Mutating a nanobody against a Holliday junction resolvase

The target was a Holliday junction resolvase from Bacillota, possibly a single domain of it: MIEFTVLGEPVAQGRPKFSTVGGFPRAYDPAKSRDYKDYVRLAAREFAPAALLEGALGIAVIAYRSTPKSFSKKRAEAAERGEILPISKPDADNYLKGVKDALKGIIWKDDSQVVDAFVKKRYSSKPRIEIKIKELQ

The starting binder was a nanobody, numbered sequentially along its chain: QVQLVETGGGLVQAGGSLRLSCATSGFTSDYYYMGWYRQAPGKERELVASIFSRSKANYADSVKGRFTISRDNAKNTISLEMNSLKPDDTAVYYCNIDDMFKFNGENWGQGTQVTVSS

Structure prediction before any mutation:
Amino acid sequence: MIEFTVLGEPVAQGRPKFSTVGGFPRAYDPAKSRDYKDYVRLAAREFAPAALLEGALGIAVIAYRSTPKSFSKKRAEAAERGEILPISKPDADNYLKGVKDALKGIIWKDDSQVVDAFVKKRYSSKPRIEIKIKELQ
Amino acid sequence: QVQLVETGGGLVQAGGSLRLSCATSGFTSDYYYMGWYRQAPGKERELVASIFSRSKANYADSVKGRFTISRDNAKNTISLEMNSLKPDDTAVYYCNIDDMFKFNGENWGQGTQVTVSS
Repeated sequence: MIEFTVLGEPVAQGRPKFSTVGGFPRAYDPAKSRDYKDYVRLAAREFAPAALLEGALGIAVIAYRSTPKSFSKKRAEAAERGEILPISKPDADNYLKGVKDALKGIIWKDDSQVVDAFVKKRYSSKPRIEIKIKELQ
Repeated sequence: QVQLVETGGGLVQAGGSLRLSCATSGFTSDYYYMGWYRQAPGKERELVASIFSRSKANYADSVKGRFTISRDNAKNTISLEMNSLKPDDTAVYYCNIDDMFKFNGENWGQGTQVTVSS
């Protein structure tokens, strides 16, 4: 069982930050899709197994986006409880793809090993990605 | 709060059978693994059998064809039917549920002793 959190605003697969007109919560941390993947890899090395996992895996990912600052206090509290959900891009599966790409060669050998994959997209006042990996036998 | 209670352990002769049962309560997730683990004296706890929610069961190689895991959703129980028991099956058997969307989402029963005499 491997469980860890990557702090900071989640960045989805294949999206260069400087090609979008939107602002980031922190421009240099995780400012680019490549830089975010390297940040995920750095965080993951602390929890990496001594040898790459080679068996069947189940993975669960929760991408916690920053709750919009335009939300009222009441609406932000409801969002923290999961009662208000993010329905804008990036898509949930792109967060999953980004995490899988980052963890290949650090935790597991090949993405084909992931036989069960689950992802949620949520709001939080503490933006992060939570990752849980279970060896299935 | 999640509670797991194992029953059905005991002493049995080699070649015999036992049925373990695990009553579950307070668990409300759709994304979980549940199953049976065992721990023999001086050994690490090992997986025996597992089910992901409503999926097909998975078994350790050492018990395939002899053990059957099943779930009764109406009674909130999981069971392990153990046939053709061997002395090497002697262990404390634990029921387990693991919520995949929760860190430290594993919950364990207190265990039930299974002893297989030759």

All structures and mutation effects were predicted by computation, and none was measured.

Round 1. In the model, Y33D and Y59R rendered the starting binder far less sticky toward the target. No reliable pose emerged. Binder Y33, in CDR1, had hydrogen-bonded to target D116 and packed against K134 and L136, while Y59, in CDR2, had no stable contact. Aspartate would remove the ring and bring a negative charge near target D116, a plausible cause of the loss.

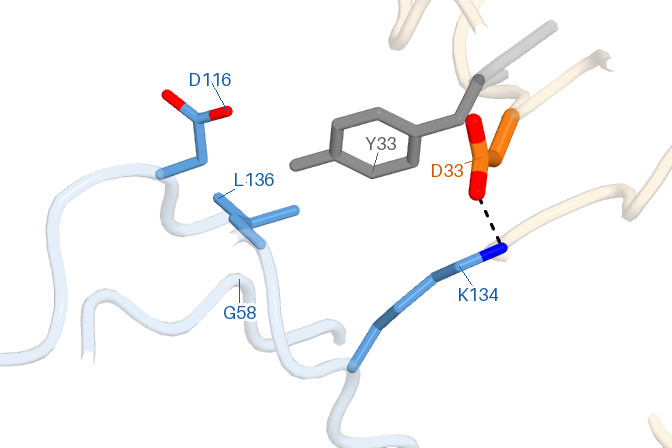
Y33D near target D116, K134 and L136, with the old side chain gray, the new one orange and target residues blue. Only one of the repeated predictions is pictured each time, with dashes for its possible hydrogen bonds; a bond that most other predictions lack is treated as absent in the text.

Round 2. When Y33F and F101G were applied, predicted binding went down, and the pose was uncertain. Phenylalanine kept the ring at binder position 33 but lacked the hydroxyl. Binder F101, in CDR3, had covered target A60, I62, F118, V119 and K120, a largely hydrophobic patch of β-strands that glycine would leave bare.

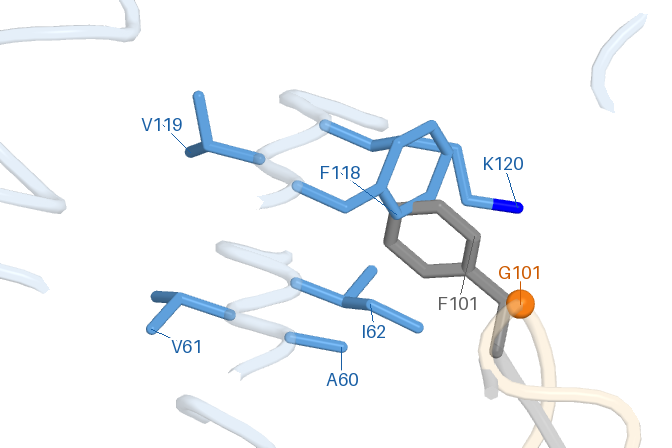
F101G beside target A60, I62, F118, V119 and K120.

Round 3. With D99F and F101G, the binder was predicted to rank far below the current lead, still the starting design. It had no dependable pose. Binder D99, in CDR3, had formed a backbone hydrogen bond to target K132, which phenylalanine could in principle keep. The new ring evidently did not make up for the one removed at 101.

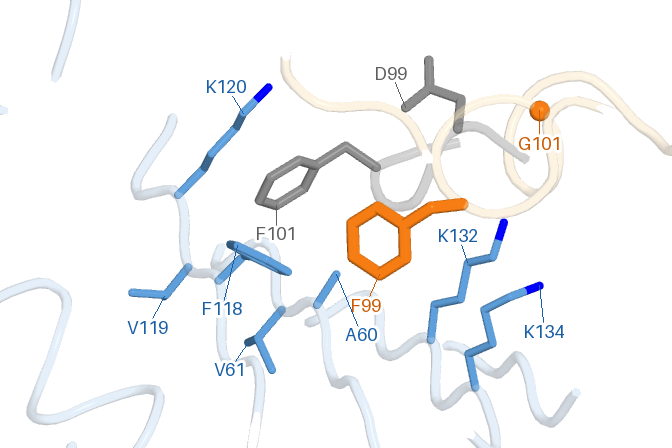
F101G and D99F laid onto the earlier design's pose, near target A60, F118, K132 and K134.

Round 4. With Y31W and N58K engineered in, the target was expected to find the binder an essentially unchanged partner. In CDR1, tryptophan packed against target F118 as tyrosine had. In CDR2, N58 had grazed target Q137, and lysine only brushed L136 and Q137. Neither added a substantial contact, and neither was kept.

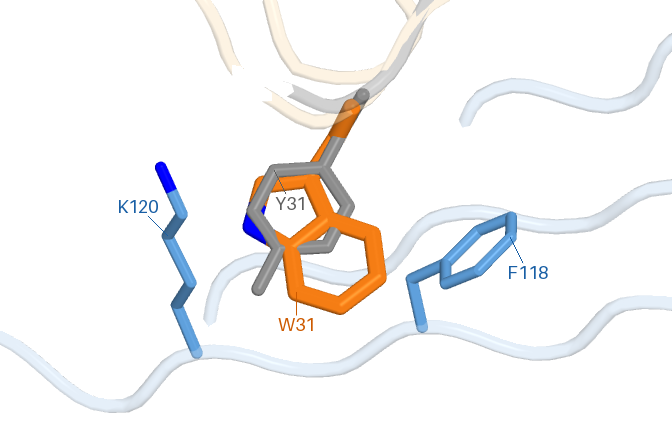
Y31W beside target F118 and K120.

Round 5. Y33W and M100E rendered the modelled binder much less sticky, with no trustworthy pose. Binder M100, in CDR3, had lain against target A60, K132 and K134. Glutamate might seem suited to lysines, but their hydrocarbon stems and the alanine offer a nonpolar surface. Burying a charge there, or crowding position 33 with a larger ring, could explain the result.

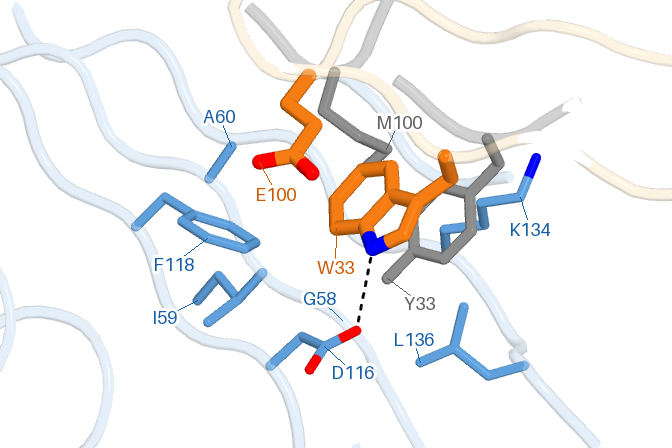
Y33W and M100E among target A60, D116, F118, K134 and L136.

Round 6. When F52M and D98F were applied, computed binding fell sharply, and the binder could not be placed with confidence. Binder F52, in CDR2, had packed on target F118, and D98, in CDR3, had formed salt bridges with target K132 and K134. The pair gave up both an aromatic contact and a charge match, and either loss could have mattered.

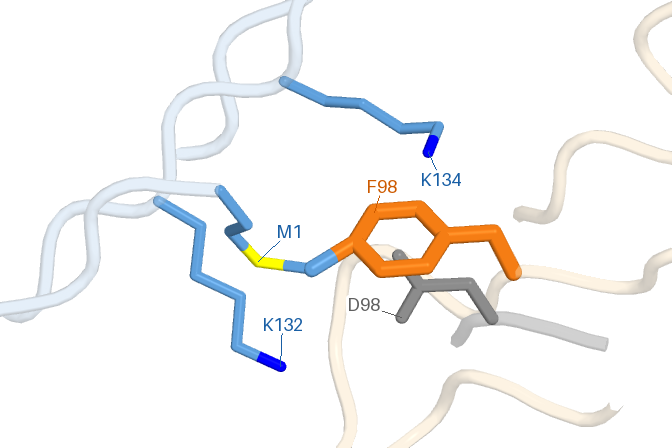
D98F near target M1, K132 and K134.

Round 7. With F101H and G105R, the binder fell far below the current lead in predicted binding and lacked a settled pose. Histidine offered a smaller, more polar ring to the hydrophobic patch around target I62 and F118. Binder G105, in CDR3, had just reached target K132, so arginine there risked both crowding and repulsion.

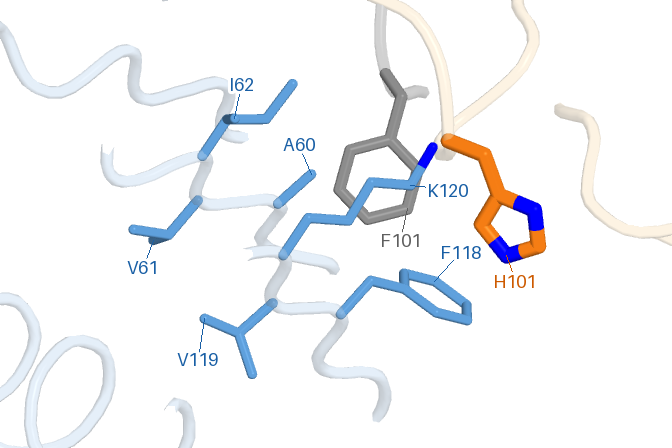
F101H beside target A60, I62, F118 and K120.

Round 8. Given Y33W and G105M, the target was predicted to find the binder a far looser partner. Again no pose was reliable. Methionine added bulk near target K132, and tryptophan enlarged the ring beside target K134 and L136. This second loss involving Y33W suggested limited room at binder position 33, though the mutation was not tested alone.

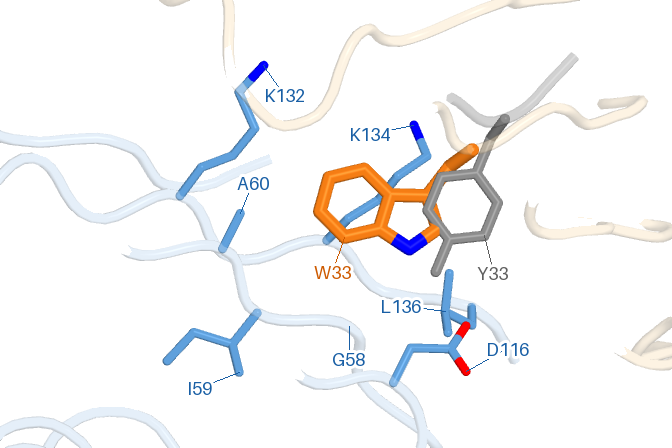
Y33W near target D116, K134 and L136.

Round 9. In the model, Y33W and F101Y made the binder far less sticky and left its placement uncertain. Both kept aromatic character, but tryptophan was bulkier and tyrosine brought a hydroxyl to the nonpolar patch around target A60 and I62. Aromatic character alone was apparently not enough.

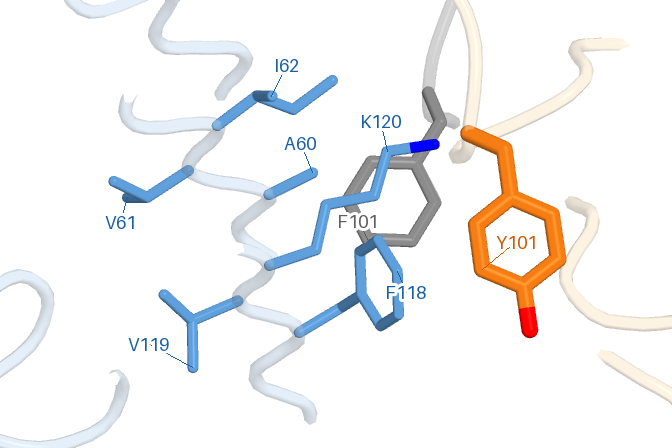
F101Y beside target A60, I62, F118 and V119.

Round 10. When Y33F and F103M were applied, predicted binding went up, and this variant became the current lead. Binder F33 lost the hydrogen bond to target D116 but still packed on K134 and L136. In CDR3, M103 retained target E3, F4 and E130 while giving up I131. Elsewhere, binder framework residue L47 gained contact with target L136 and Q137, and S50 hydrogen-bonded to the L136 backbone. Closer seating against the target's C-terminal end may explain the gain. Since Y33F was tolerated here, F101G became the likelier culprit in round 2.

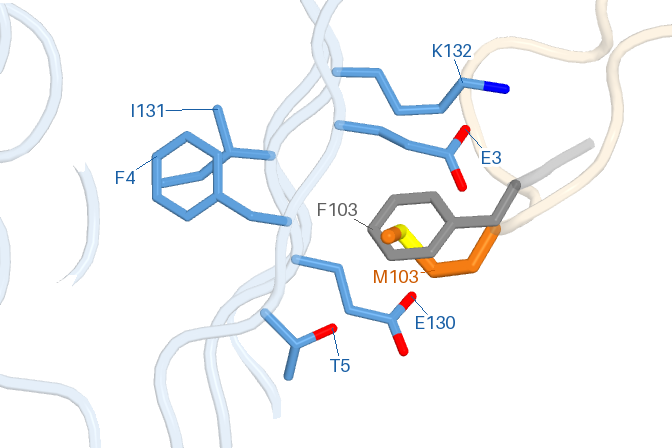
F103M near target E3, F4, E130 and I131.

Round 11. With N58Y and N104G, the binder was predicted to rank above the current lead, and both mutations were carried forward. Binder N58 had by now come to rest on target L136. Tyrosine kept that contact and added a hydrogen bond to target D116, plausibly because it combined a nonpolar ring with a far-reaching hydroxyl. In CDR3, G104 preserved the backbone hydrogen bond to target E3, which did not require the asparagine side chain.

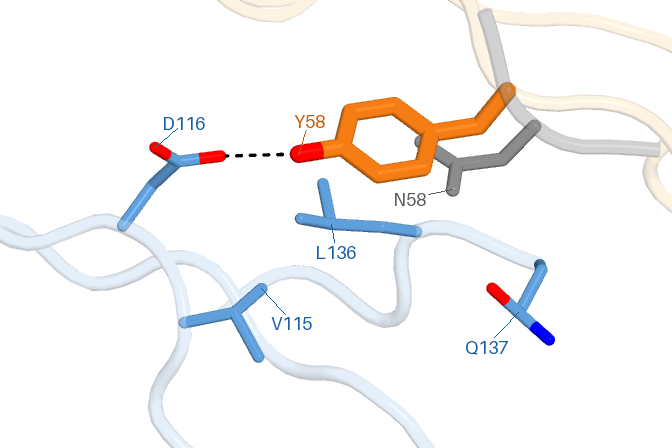
N58Y beside target D116, L136 and Q137.

Round 12. With M100A and F101Y engineered in, the target was expected to find the binder a much looser partner. Alanine only skimmed target A60 and K132, losing methionine's contact with K134, and binder D98 also stopped packing on that lysine. Y101 kept most of phenylalanine's contacts and hydrogen-bonded to the target V119 backbone. The new bond apparently could not offset the lost packing or the cost of burying a hydroxyl.

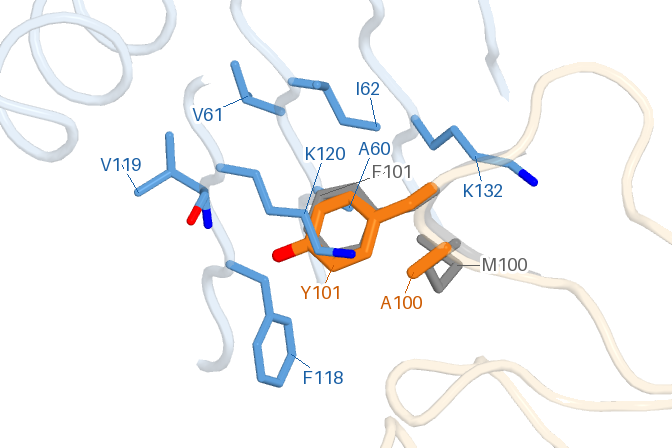
F101Y and M100A near target A60, I62, F118, V119 and K132.

Round 13. S55G and M103L rendered the binder far less sticky in the prediction. Binder S55, in CDR2, had hydrogen-bonded to target D116, whereas glycine made no lasting contact. M103 had reached target E3, F4, E130 and K132, but the shorter, branched leucine kept only E3 and E130. Binder F52 also lost its packing on target G58, D116 and L136, suggesting that the serine had helped hold CDR2 in place.

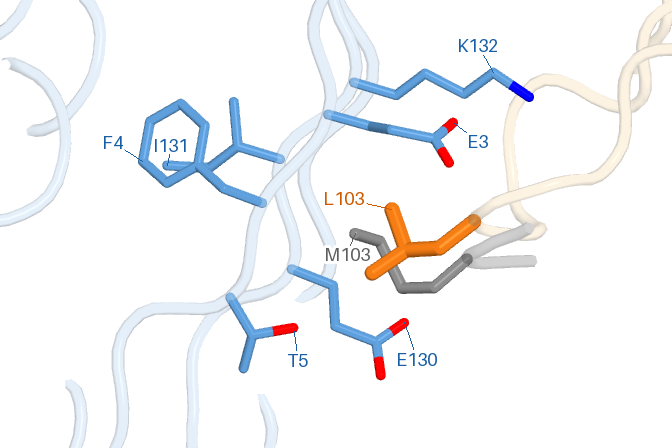
M103L near target E3, F4, E130 and K132.

Round 14. When F101T and M103R were applied, modelled binding dropped steeply. Threonine merely grazed target I62 and K120, leaving most of the hydrophobic patch uncovered. Arginine packed on target E3 and hydrogen-bonded to T5, but lost F4, E130 and K132 and formed no salt bridge with the nearby glutamates. An unfavorable approach of binder D98 to target E3 disappeared, yet the lost packing seemed to outweigh that relief.

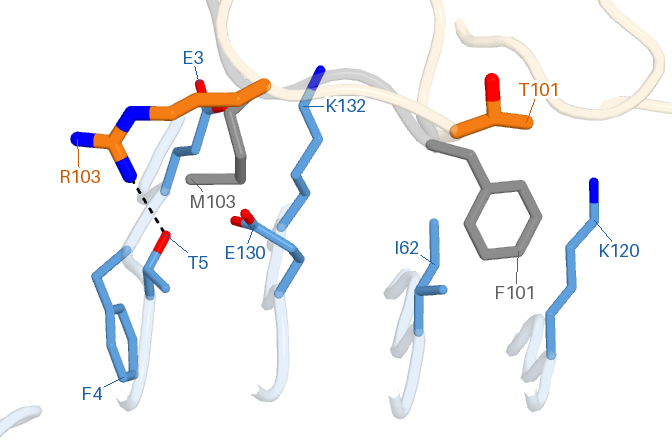
M103R and F101T near target E3, T5, I62, K120 and E130.

Round 15. With Y31L and S50H, the binder's predicted rank lay far below that of the current lead. Leucine kept tyrosine's contact with target F118 but not with K120. In CDR2, histidine lost serine's hydrogen bond to the target L136 backbone, and binder L47 and F52 both came off L136, as though the larger side chain had wedged them away. A new salt bridge from binder D30 to target K120 and packing of binder Y58 on target Q137 did not compensate.

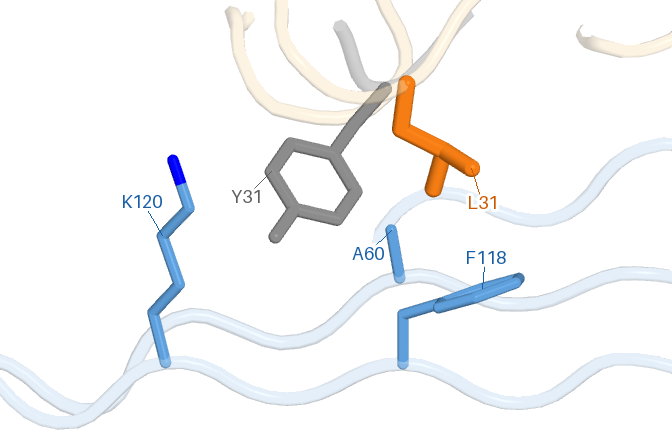
Y31L beside target A60, F118 and K120.

Round 16. Given S53M and G105S, the target was predicted to find the binder a tighter partner, and the variant became the current lead. In CDR2, methionine packed on target F118 as serine had, presumably with more nonpolar surface, although binder Y31 lost that contact. S105 turned glycine's glancing approach to target K132 into a hydrogen bond. Binder F52 gained packing on target K134, and Y58 on Q137. Either mutation could have driven the improvement.

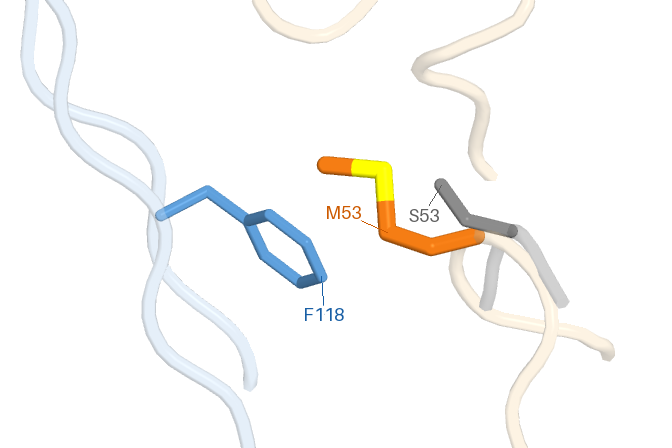
S53M beside target F118.

Round 17. In the model, S29F and F101T made the binder less sticky. Binder position 29, in CDR1, had no steady contact before or after. Threonine at 101 kept only target F118, and binder F52 lost its packing on target I59 and F118. The missing ring at 101 was therefore the more probable cause.

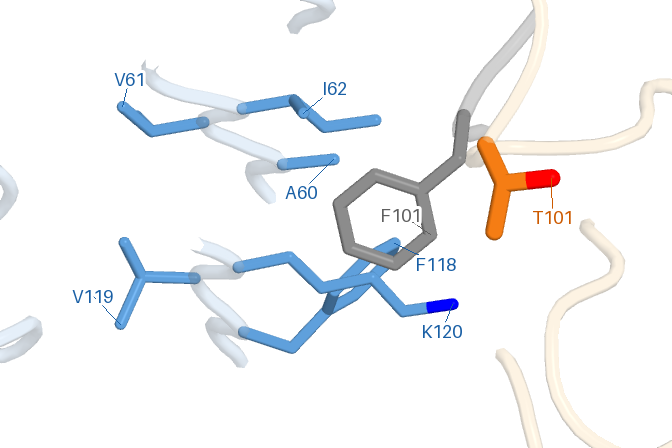
F101T beside target A60, I62, F118 and K120.

Round 18. When Y59W and D98N were applied, predicted binding declined. Either ring at binder position 59 only brushed target Q137. Asparagine removed the repulsion from target E3, but traded the salt bridges with K132 and K134 for a hydrogen bond to K132 and packing on M1. Binder Y37 gained a hydrogen bond to target K134, while F52 lost contact with that lysine and S55 lost its bond to target D116. On balance, the charge at 98 appeared worth keeping.

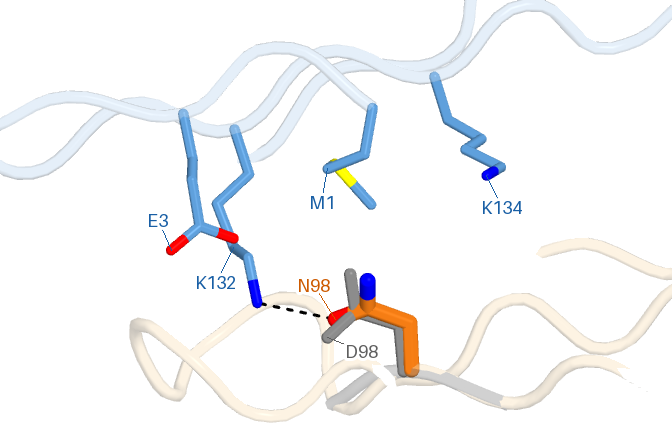
D98N near target M1, E3, K132 and K134.

The best design was that of round 16, carrying Y33F, S53M, N58Y, F103M, N104G and G105S. It had a confidently modelled interface and far better predicted binding than the start.

Its sequence was: QVQLVETGGGLVQAGGSLRLSCATSGFTSDYYFMGWYRQAPGKERELVASIFMRSKAYYADSVKGRFTISRDNAKNTISLEMNSLKPDDTAVYYCNIDDMFKMGSENWGQGTQVTVSS

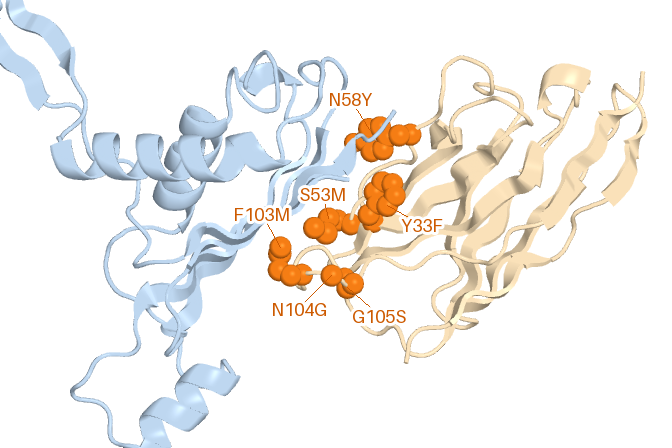
The final complex, with the target pale blue, the binder pale orange and the side chains that differ from the start as orange spheres.

Because mutations came in pairs, individual preferences remained inferences. The predictions favored nonpolar cover for the target's strands: binder F101 over target A60, I62 and F118, M100 against A60 and the lysine stems, F52 and M53 on F118, and M103 beside F4. Around target L136, they favored binder F33, L47, F52 and Y58, with a small S50 bonding to the backbone.

Among polar contacts, the predictions favored hydroxyls at binder 55 and 58 for target D116, acidic D98 and E106 facing the K132/K134 pair, and S105 for K132. Backbone hydrogen bonds from binder 99, 102 and 104 tied CDR3 to target K132 and E3. They disfavored variants that replaced F101, put tryptophan or aspartate at 33, shortened or charged M100, put leucine or arginine at 103, removed the charge at 98 or the hydroxyl at 55, or placed bulky side chains at 50 or 105.